Near the end of our target's last helix sits a leucine that offers a binder two things at once: a greasy side chain to lean on and a backbone within reach of a hydrogen bond. The target is nucleoside 2-deoxyribosyltransferase, and our binder is a nanobody, numbered sequentially along its chain.

Here is the target: MFLKFIKDFGLKKIVKKSLHNYKAATAPGKVVTVGVLLDETYFTQKEALIKELVSNGIQRSNIDTLSFKDAVKKGEVMDCCYYTRADISGAGVFQKDDVTAFMNKPFDLLISYYDVGKAPLELPTIKSQAKFKAGFATVDNRLNNFMIKSQAEKYKEFVAELFKYLKILNKI

And here is the starting nanobody: EVQLVESGGGLVQAGESLRLSCAASGSTSEIFFMGWYRQPPGKQREGVAAIYSNGSLEYAESVKGRFAISKANAKNTVYLQMNSLRPEDTAVYYCKVVPGDKGYWGQGTQVTVSS

Predicted complex (target, then binder):
Amino acid sequence: MFLKFIKDFGLKKIVKKSLHNYKAATAPGKVVTVGVLLDETYFTQKEALIKELVSNGIQRSNIDTLSFKDAVKKGEVMDCCYYTRADISGAGVFQKDDVTAFMNKPFDLLISYYDVGKAPLELPTIKSQAKFKAGFATVDNRLNNFMIKSQAEKYKEFVAELFKYLKILNKI
Amino acid sequence: EVQLVESGGGLVQAGESLRLSCAASGSTSEIFFMGWYRQPPGKQREGVAAIYSNGSLEYAESVKGRFAISKANAKNTVYLQMNSLRPEDTAVYYCKVVPGDKGYWGQGTQVTVSS
């Protein structure tokens, strides 16, 4: 309990410090490659969300996903490209190559698909090298270039609003 | 309805500076995006610089460090300071403003940079 509390407190402090001087830098350009960072501790419609992106013109092969999960239980079969709190050191260093590769890839668009802010999701959003970052208006407004007023359960509405504005901004 | 008034274009020599401005008037509640695009001769329109409502900035790599975008919120006006101009910056520059869910374009202002 105390060690977990100290570790969680330390991660929140790292995020707060990182946000202090953070401004999401961006570059103009068409969206081809898309990263999707998901909070699968409560969002269960990952494949439906991906299908919605494909139906709006993104090639499936250009979509990379990274999922935050509570834990991996013995015998549970997991998709590629997930992490848990245990994969993050007390100093906020990601100790799993999947997360590092995702953060370092310069996606044209990062979709930070979580409507509740948590340090394990906020930190990779901040560290991502994506050229344009989108997410929910319910999280810290410094995290993303573009914020959508919606809920994670309403993924069709989120994607429709996102692509409407990508068109308005000449990114598609 | 939103109306955009662009100004500040012209003919300059390489290495000189220009400052473009774009004033938005009309139904300008809650502007999400203010920015500049350009269309070089014989090329497609491309993004140059933008400011989002949360203050985040967007710059094309070709102009980073030379151009600076800013806004005057009280006037709903966006500015593009263009320093160290090069002949390849020659283009028609367009202001774009998004006050809600519709994008508005200015008429365009010519910038010509002679060598």

Every structure and outcome you will meet is a computer prediction, with nothing measured at the bench.

That leucine is the target's L169, and the binder's F32, F33 and Y37 gather around it. CDR3 lies along the same helix, while CDR2 reaches the target's loops around T26 and N144.

## Variant 1: S56Y

The model says S56Y greatly weakens the interface. The binder's S56, in CDR2, hydrogen-bonds to the target's N145. With tyrosine, no reliable complex emerges, perhaps because the ring needs more room than this spot offers.

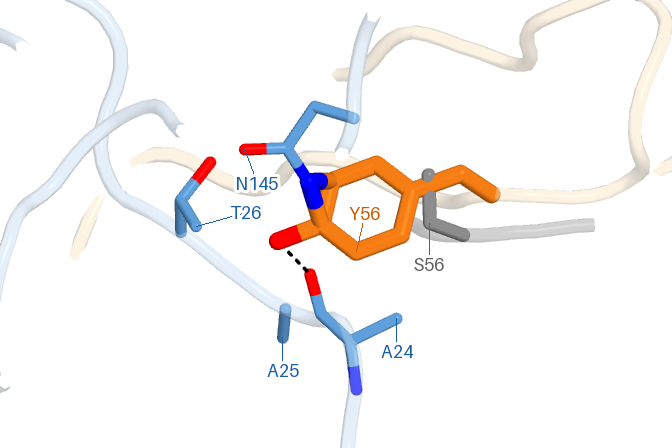
S56Y near the target's A24, T26 and N145, with the old side chain gray, the new one orange and target residues blue. Each close-up shows one of several predicted models, with close polar atoms joined by dashes; the text follows the consensus of the predictions, so the two can differ.

## Variant 2: F32S/E58V/G103L

With F32S/E58V/G103L, predicted engagement falls far below the start. The binder's F32 rests on the target's F146, Y165 and L169, its E58 forms a salt bridge with K171, and its G103 only grazes I168. Losing either the ring or the charge could hurt, but without a dependable pose we cannot divide the blame.

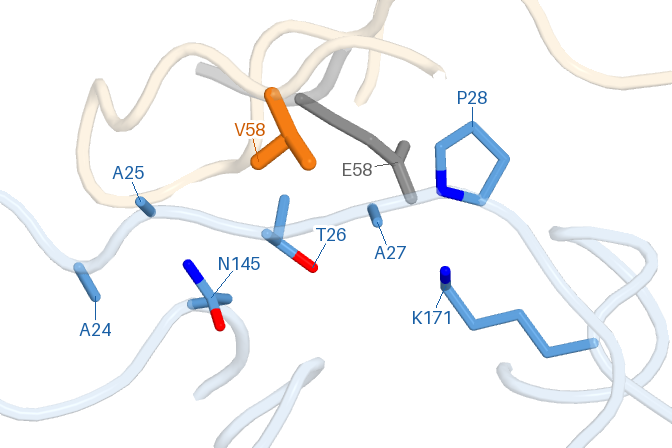
E58V, laid onto the earlier pose, near the target's T26, A27, P28 and K171.

## Variant 3: F33Y/Y52L/D101E

The predicted outcome for F33Y/Y52L/D101E is a large loss. In the starting binder, F33 meets the target's L169, Y52 meets F132, and D101 pairs with K164. The variant finds no convincing placement, and with all three CDRs changed, no substitution can be singled out.

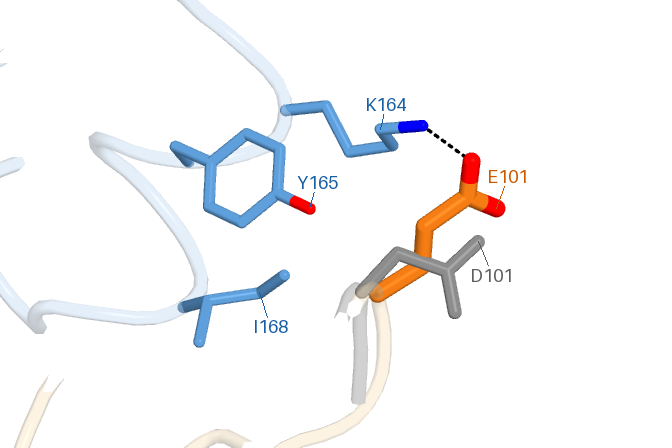
D101E beside the target's K164, Y165 and I168.

## Variant 4: G55R

G55R sharply weakens predicted binding. The binder's G55 hydrogen-bonds through its backbone to the target's K23, and with arginine the pose becomes uncertain. Glycine permits backbone angles that other residues resist, and this CDR2 turn may need them.

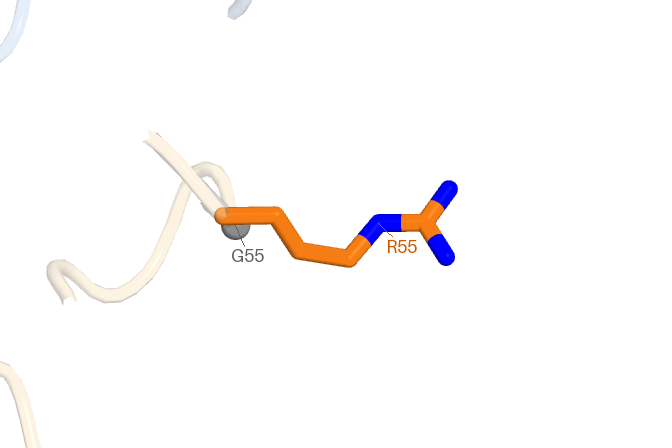
G55R, with no target residue close enough to draw.

## Variant 5: N54I

When N54I is introduced, the modelled complex is about as tight as before. The binder's N54 hydrogen-bonds to the backbone of the target's N141 and N144 and touches M147. Isoleucine gives up those bonds and nestles against N145 and M147, while the binder's Y52 picks up T26. Packing apparently compensates, but we keep the starting design.

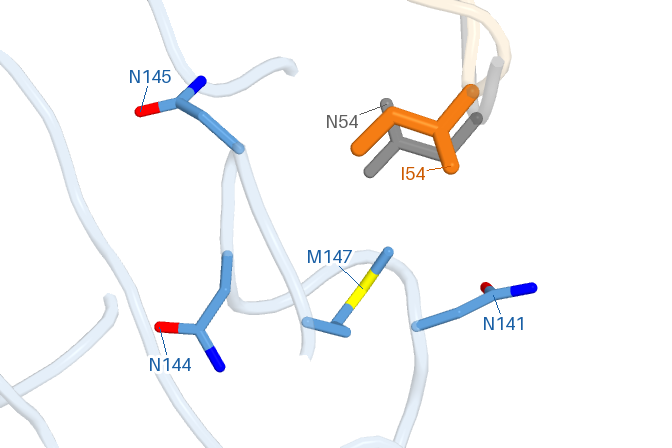
N54I among the target's N141, N144, N145 and M147.

## Variant 6: N54Q/G55Q/V98P

For N54Q/G55Q/V98P, predicted binding is far lower. The variant lengthens the binder's hydrogen-bonding N54, removes its neighboring glycine, and puts proline where CDR3 meets the target's I168. No trustworthy pose remains. Glycine's loss is again a suspect, though it is not isolated here.

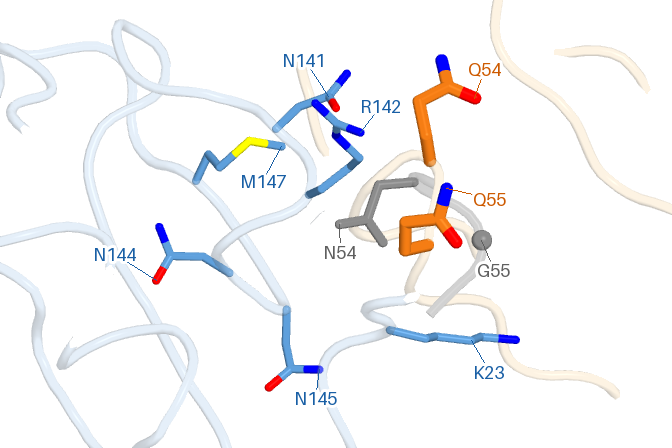
N54Q/G55Q near the target's K23, N141, N144 and M147.

## Variant 7: Y59E

The model says Y59E strengthens the interface. Tyrosine and glutamate at this CDR2 position make the same backbone-to-backbone hydrogen bond with the target's T26, so the contacts do not explain the gain. We carry E59 forward in the best design so far.

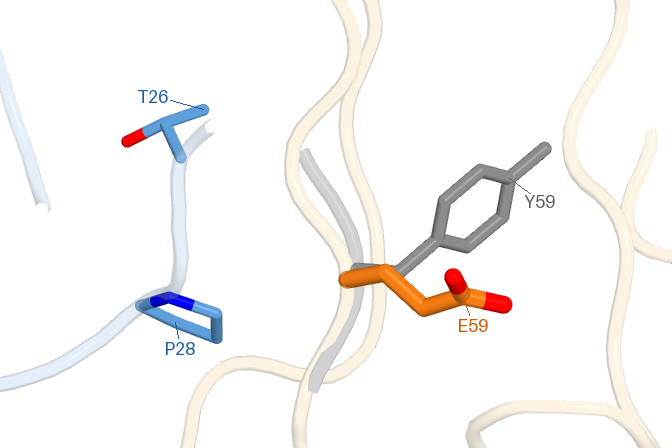
Y59E beside the target's T26 and P28.

## Variant 8: E58Y

Against that design, E58Y greatly reduces predicted engagement. The binder's E58 lies across the target's T26, A27 and P28 and pairs with K171. Tyrosine is bulkier and cannot form that salt bridge, either of which could explain why the model no longer settles on a complex.

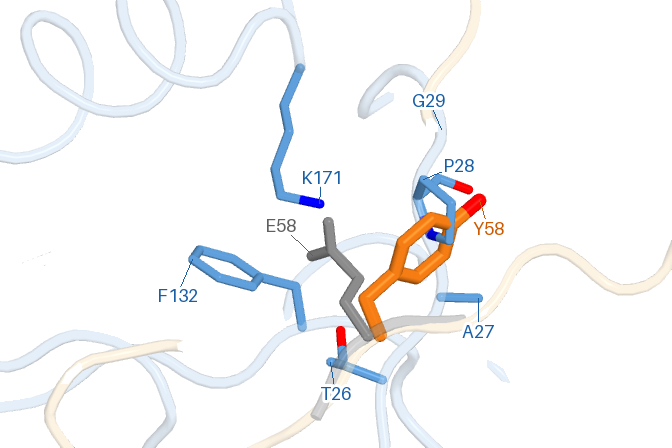
E58Y, laid onto the earlier pose, near the target's T26, P28, F132 and K171.

## Variant 9: S29G/E59Y/V98I

For S29G/E59Y/V98I, the predicted result is a heavy loss. The binder's S29, in CDR1, has no steady contact to lose, E59Y undoes our improvement, and V98I enlarges the side chain against the target's I168. The pose is now unreliable. Since the start docks with Y59, the reversal alone seems an unlikely explanation.

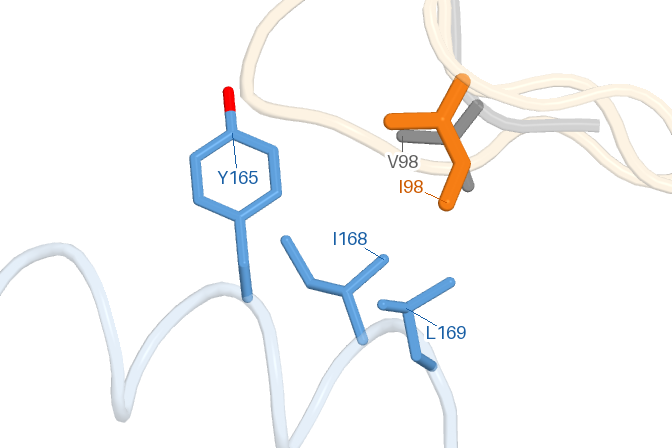
V98I near the target's Y165, I168 and L169.

## Variant 10: G100I

G100I severely weakens modelled binding. The backbone of the binder's G100 hydrogen-bonds to the target's Y165, and isoleucine leaves no credible docking. A branched side chain may obstruct that close approach or distort CDR3.

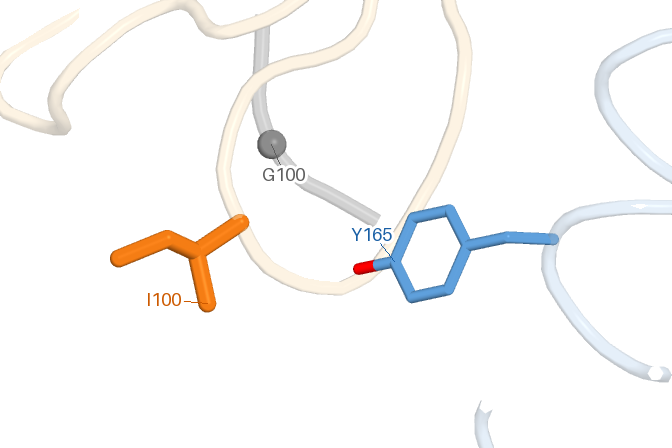
G100I beside the target's Y165.

## Variant 11: S56L/K96N/D101E

With S56L/K96N/D101E, the predicted complex is tighter. At binder position 56, leucine trades serine's hydrogen bond to the target's N145 and contact with A24 for packing against Y22, N144 and N145. The neighboring L57 gains the target's A25.

In CDR3, the shorter N96 gives up lysine's hydrogen bonds to the target's I168 and N170 and merely brushes them. E101 keeps the salt bridge to K164, though it approaches the like-charged E161. The new packing may outweigh these costs, but the credit belongs to the trio, and all three go forward.

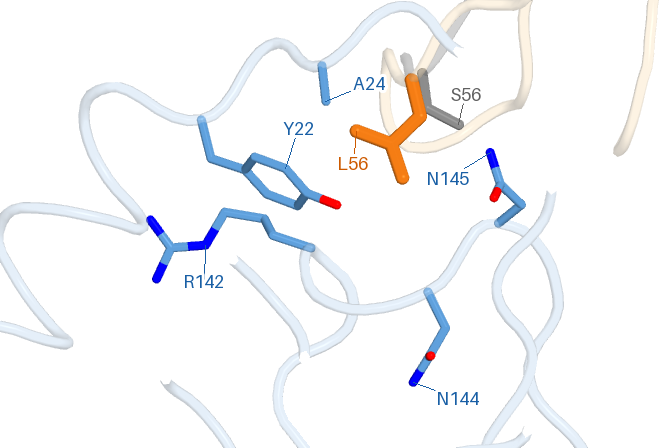
S56L among the target's Y22, A24, N144 and N145.

## Variant 12: L56Y

For L56Y, predicted binding is much lower. Leucine's fit against the target's Y22, N144 and N145 gives way to an unresolved pose. Tyrosine has now fared badly here in two backgrounds, which suggests limited space.

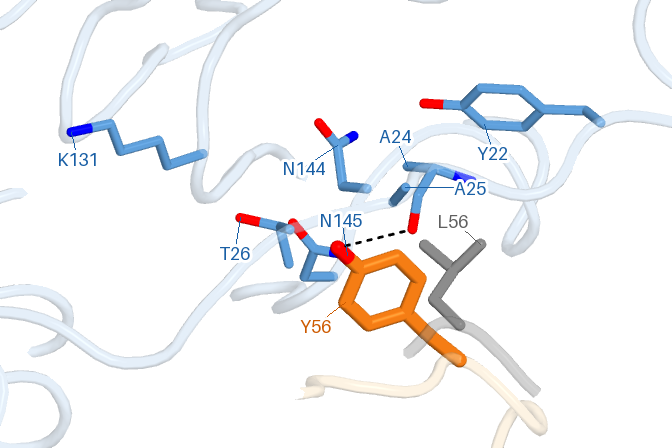
L56Y near the target's Y22, T26, N144 and N145.

## Variant 13: F33Q/Y52W/P99E

The model says F33Q/Y52W/P99E weakens the interface considerably. The binder's Q33 scarcely reaches the target's L169. Its W52 keeps F132 but exchanges N145 for F146 and L169, while position 99 still makes no steady contact.

Elsewhere in the binder, L56 gains the target's T26, but N54 loses both hydrogen bonds and L57 loses A25. The larger ring may be displacing CDR2, though the missing ring at 33 could matter as much.

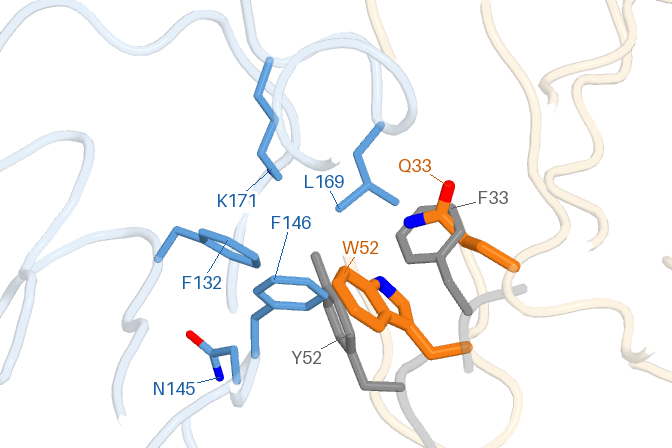
Y52W and F33Q near the target's F132, N145, F146 and L169.

## Variant 14: Y52R/L56I/V98P

With Y52R/L56I/V98P, modelled engagement drops steeply. The binder puts a charge where its tyrosine meets the target's F132, shifts the branch point of the side chain against N144 and N145, and sets proline opposite I168. Any of these might account for the lack of a clear pose.

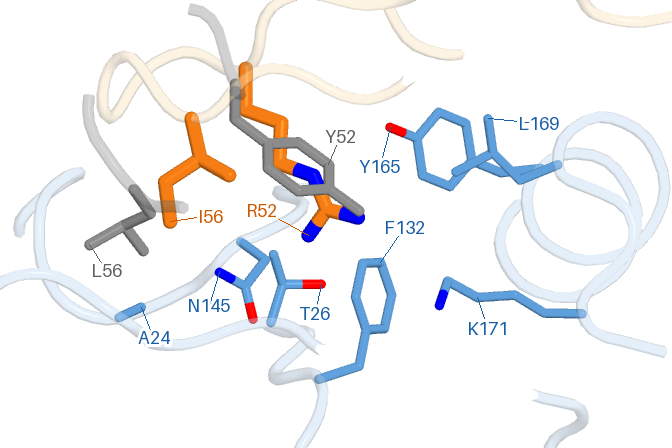
Y52R and L56I near the target's T26, F132, N145 and L169.

## Variant 15: L56N

The predicted outcome for L56N is a major loss, with no dependable complex. Asparagine is close to leucine in size, so bulk is an unlikely cause. Perhaps a side chain reaching toward the target's Y22 needs to be nonpolar, whereas little serine can stop short and hydrogen-bond to N145.

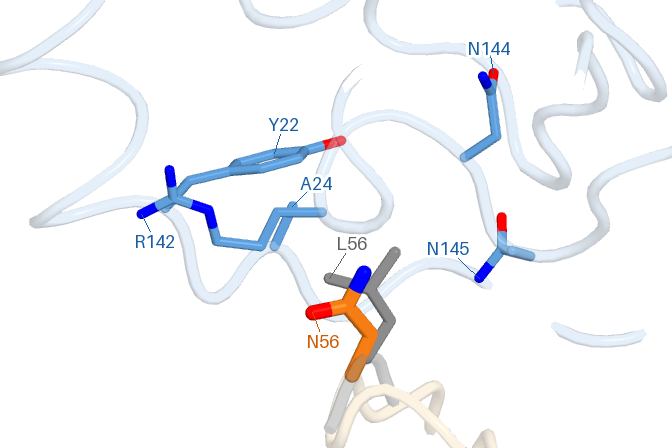
L56N, laid onto the earlier pose, near the target's Y22, N144 and N145.

## Variant 16: V98W

V98W drastically weakens predicted binding. The binder's compact valine sits against the target's I168, and with tryptophan the model cannot place the nanobody reliably. The large ring probably crowds the helix.

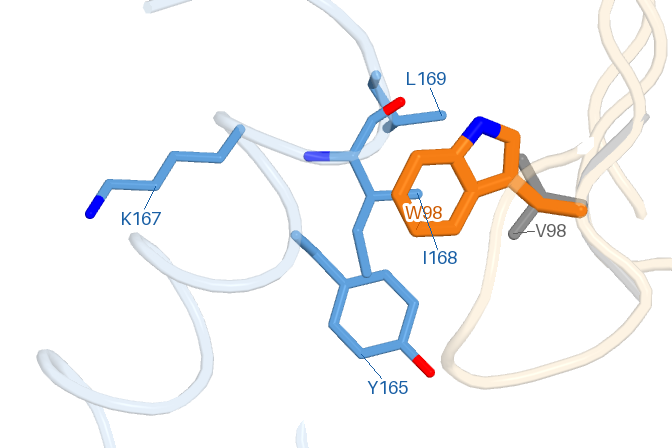
V98W, laid onto the earlier pose, near the target's Y165, I168 and L169.

## Variant 17: F33Y

When F33Y is introduced, the modelled complex is tighter. This CDR1 ring rests on the target's L169 before and after, while the binder's E101 gains packing on K164 and its L57 loses A25. The added hydroxyl shows no bond to the target, so the reason is unclear. We keep Y33, and note that its poor company in variant 3 was no guide to its effect alone.

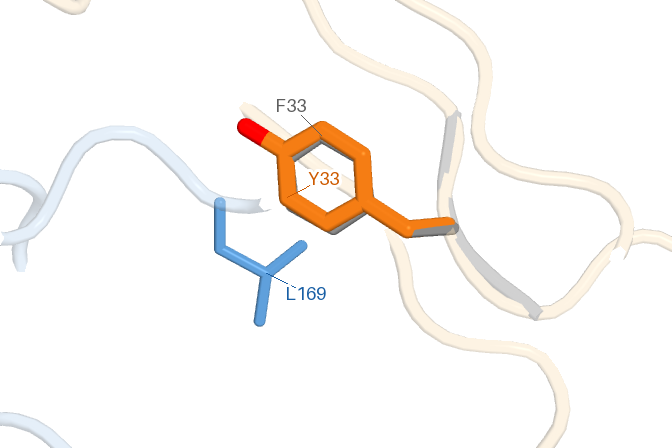
F33Y beside the target's L169.

## What this target wants

Our best design carries F33Y/S56L/Y59E/K96N/D101E and is predicted to bind far better than the start: EVQLVESGGGLVQAGESLRLSCAASGSTSEIFYMGWYRQPPGKQREGVAAIYSNGLLEEAESVKGRFAISKANAKNTVYLQMNSLRPEDTAVYYCNVVPGEKGYWGQGTQVTVSS

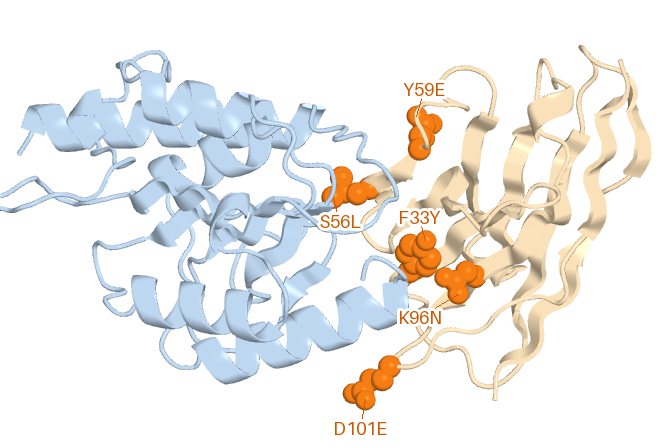
The whole final complex, with the target pale blue, the binder pale orange and side chains that differ from the start as orange spheres.

Around the target's L169, F146 and F132, the predictions favor aromatic rings at binder positions 32, 33 and 52, with tyrosine preferred at 33. Along the helix, they favor a compact V98 against I168, glycine at 100 by Y165, and an acid at 101 for K164. The binder's Y37 and N96 both hydrogen-bond to the target's N170 in the final model.

In CDR2, they favor glycine at 55, leucine at 56 against N144 and N145, glutamate at 58 for K171, and glutamate at 59, whose backbone holds T26. Position 54 accepts either asparagine's hydrogen bonds or isoleucine's packing. The evidence for 32, 52, 96 and 101 is softer, since they change only alongside other positions.

Finally, the predictions argue against large rings at 56, 58 and 98, asparagine at 56, and bulky replacements for the glycines at 55 and 100.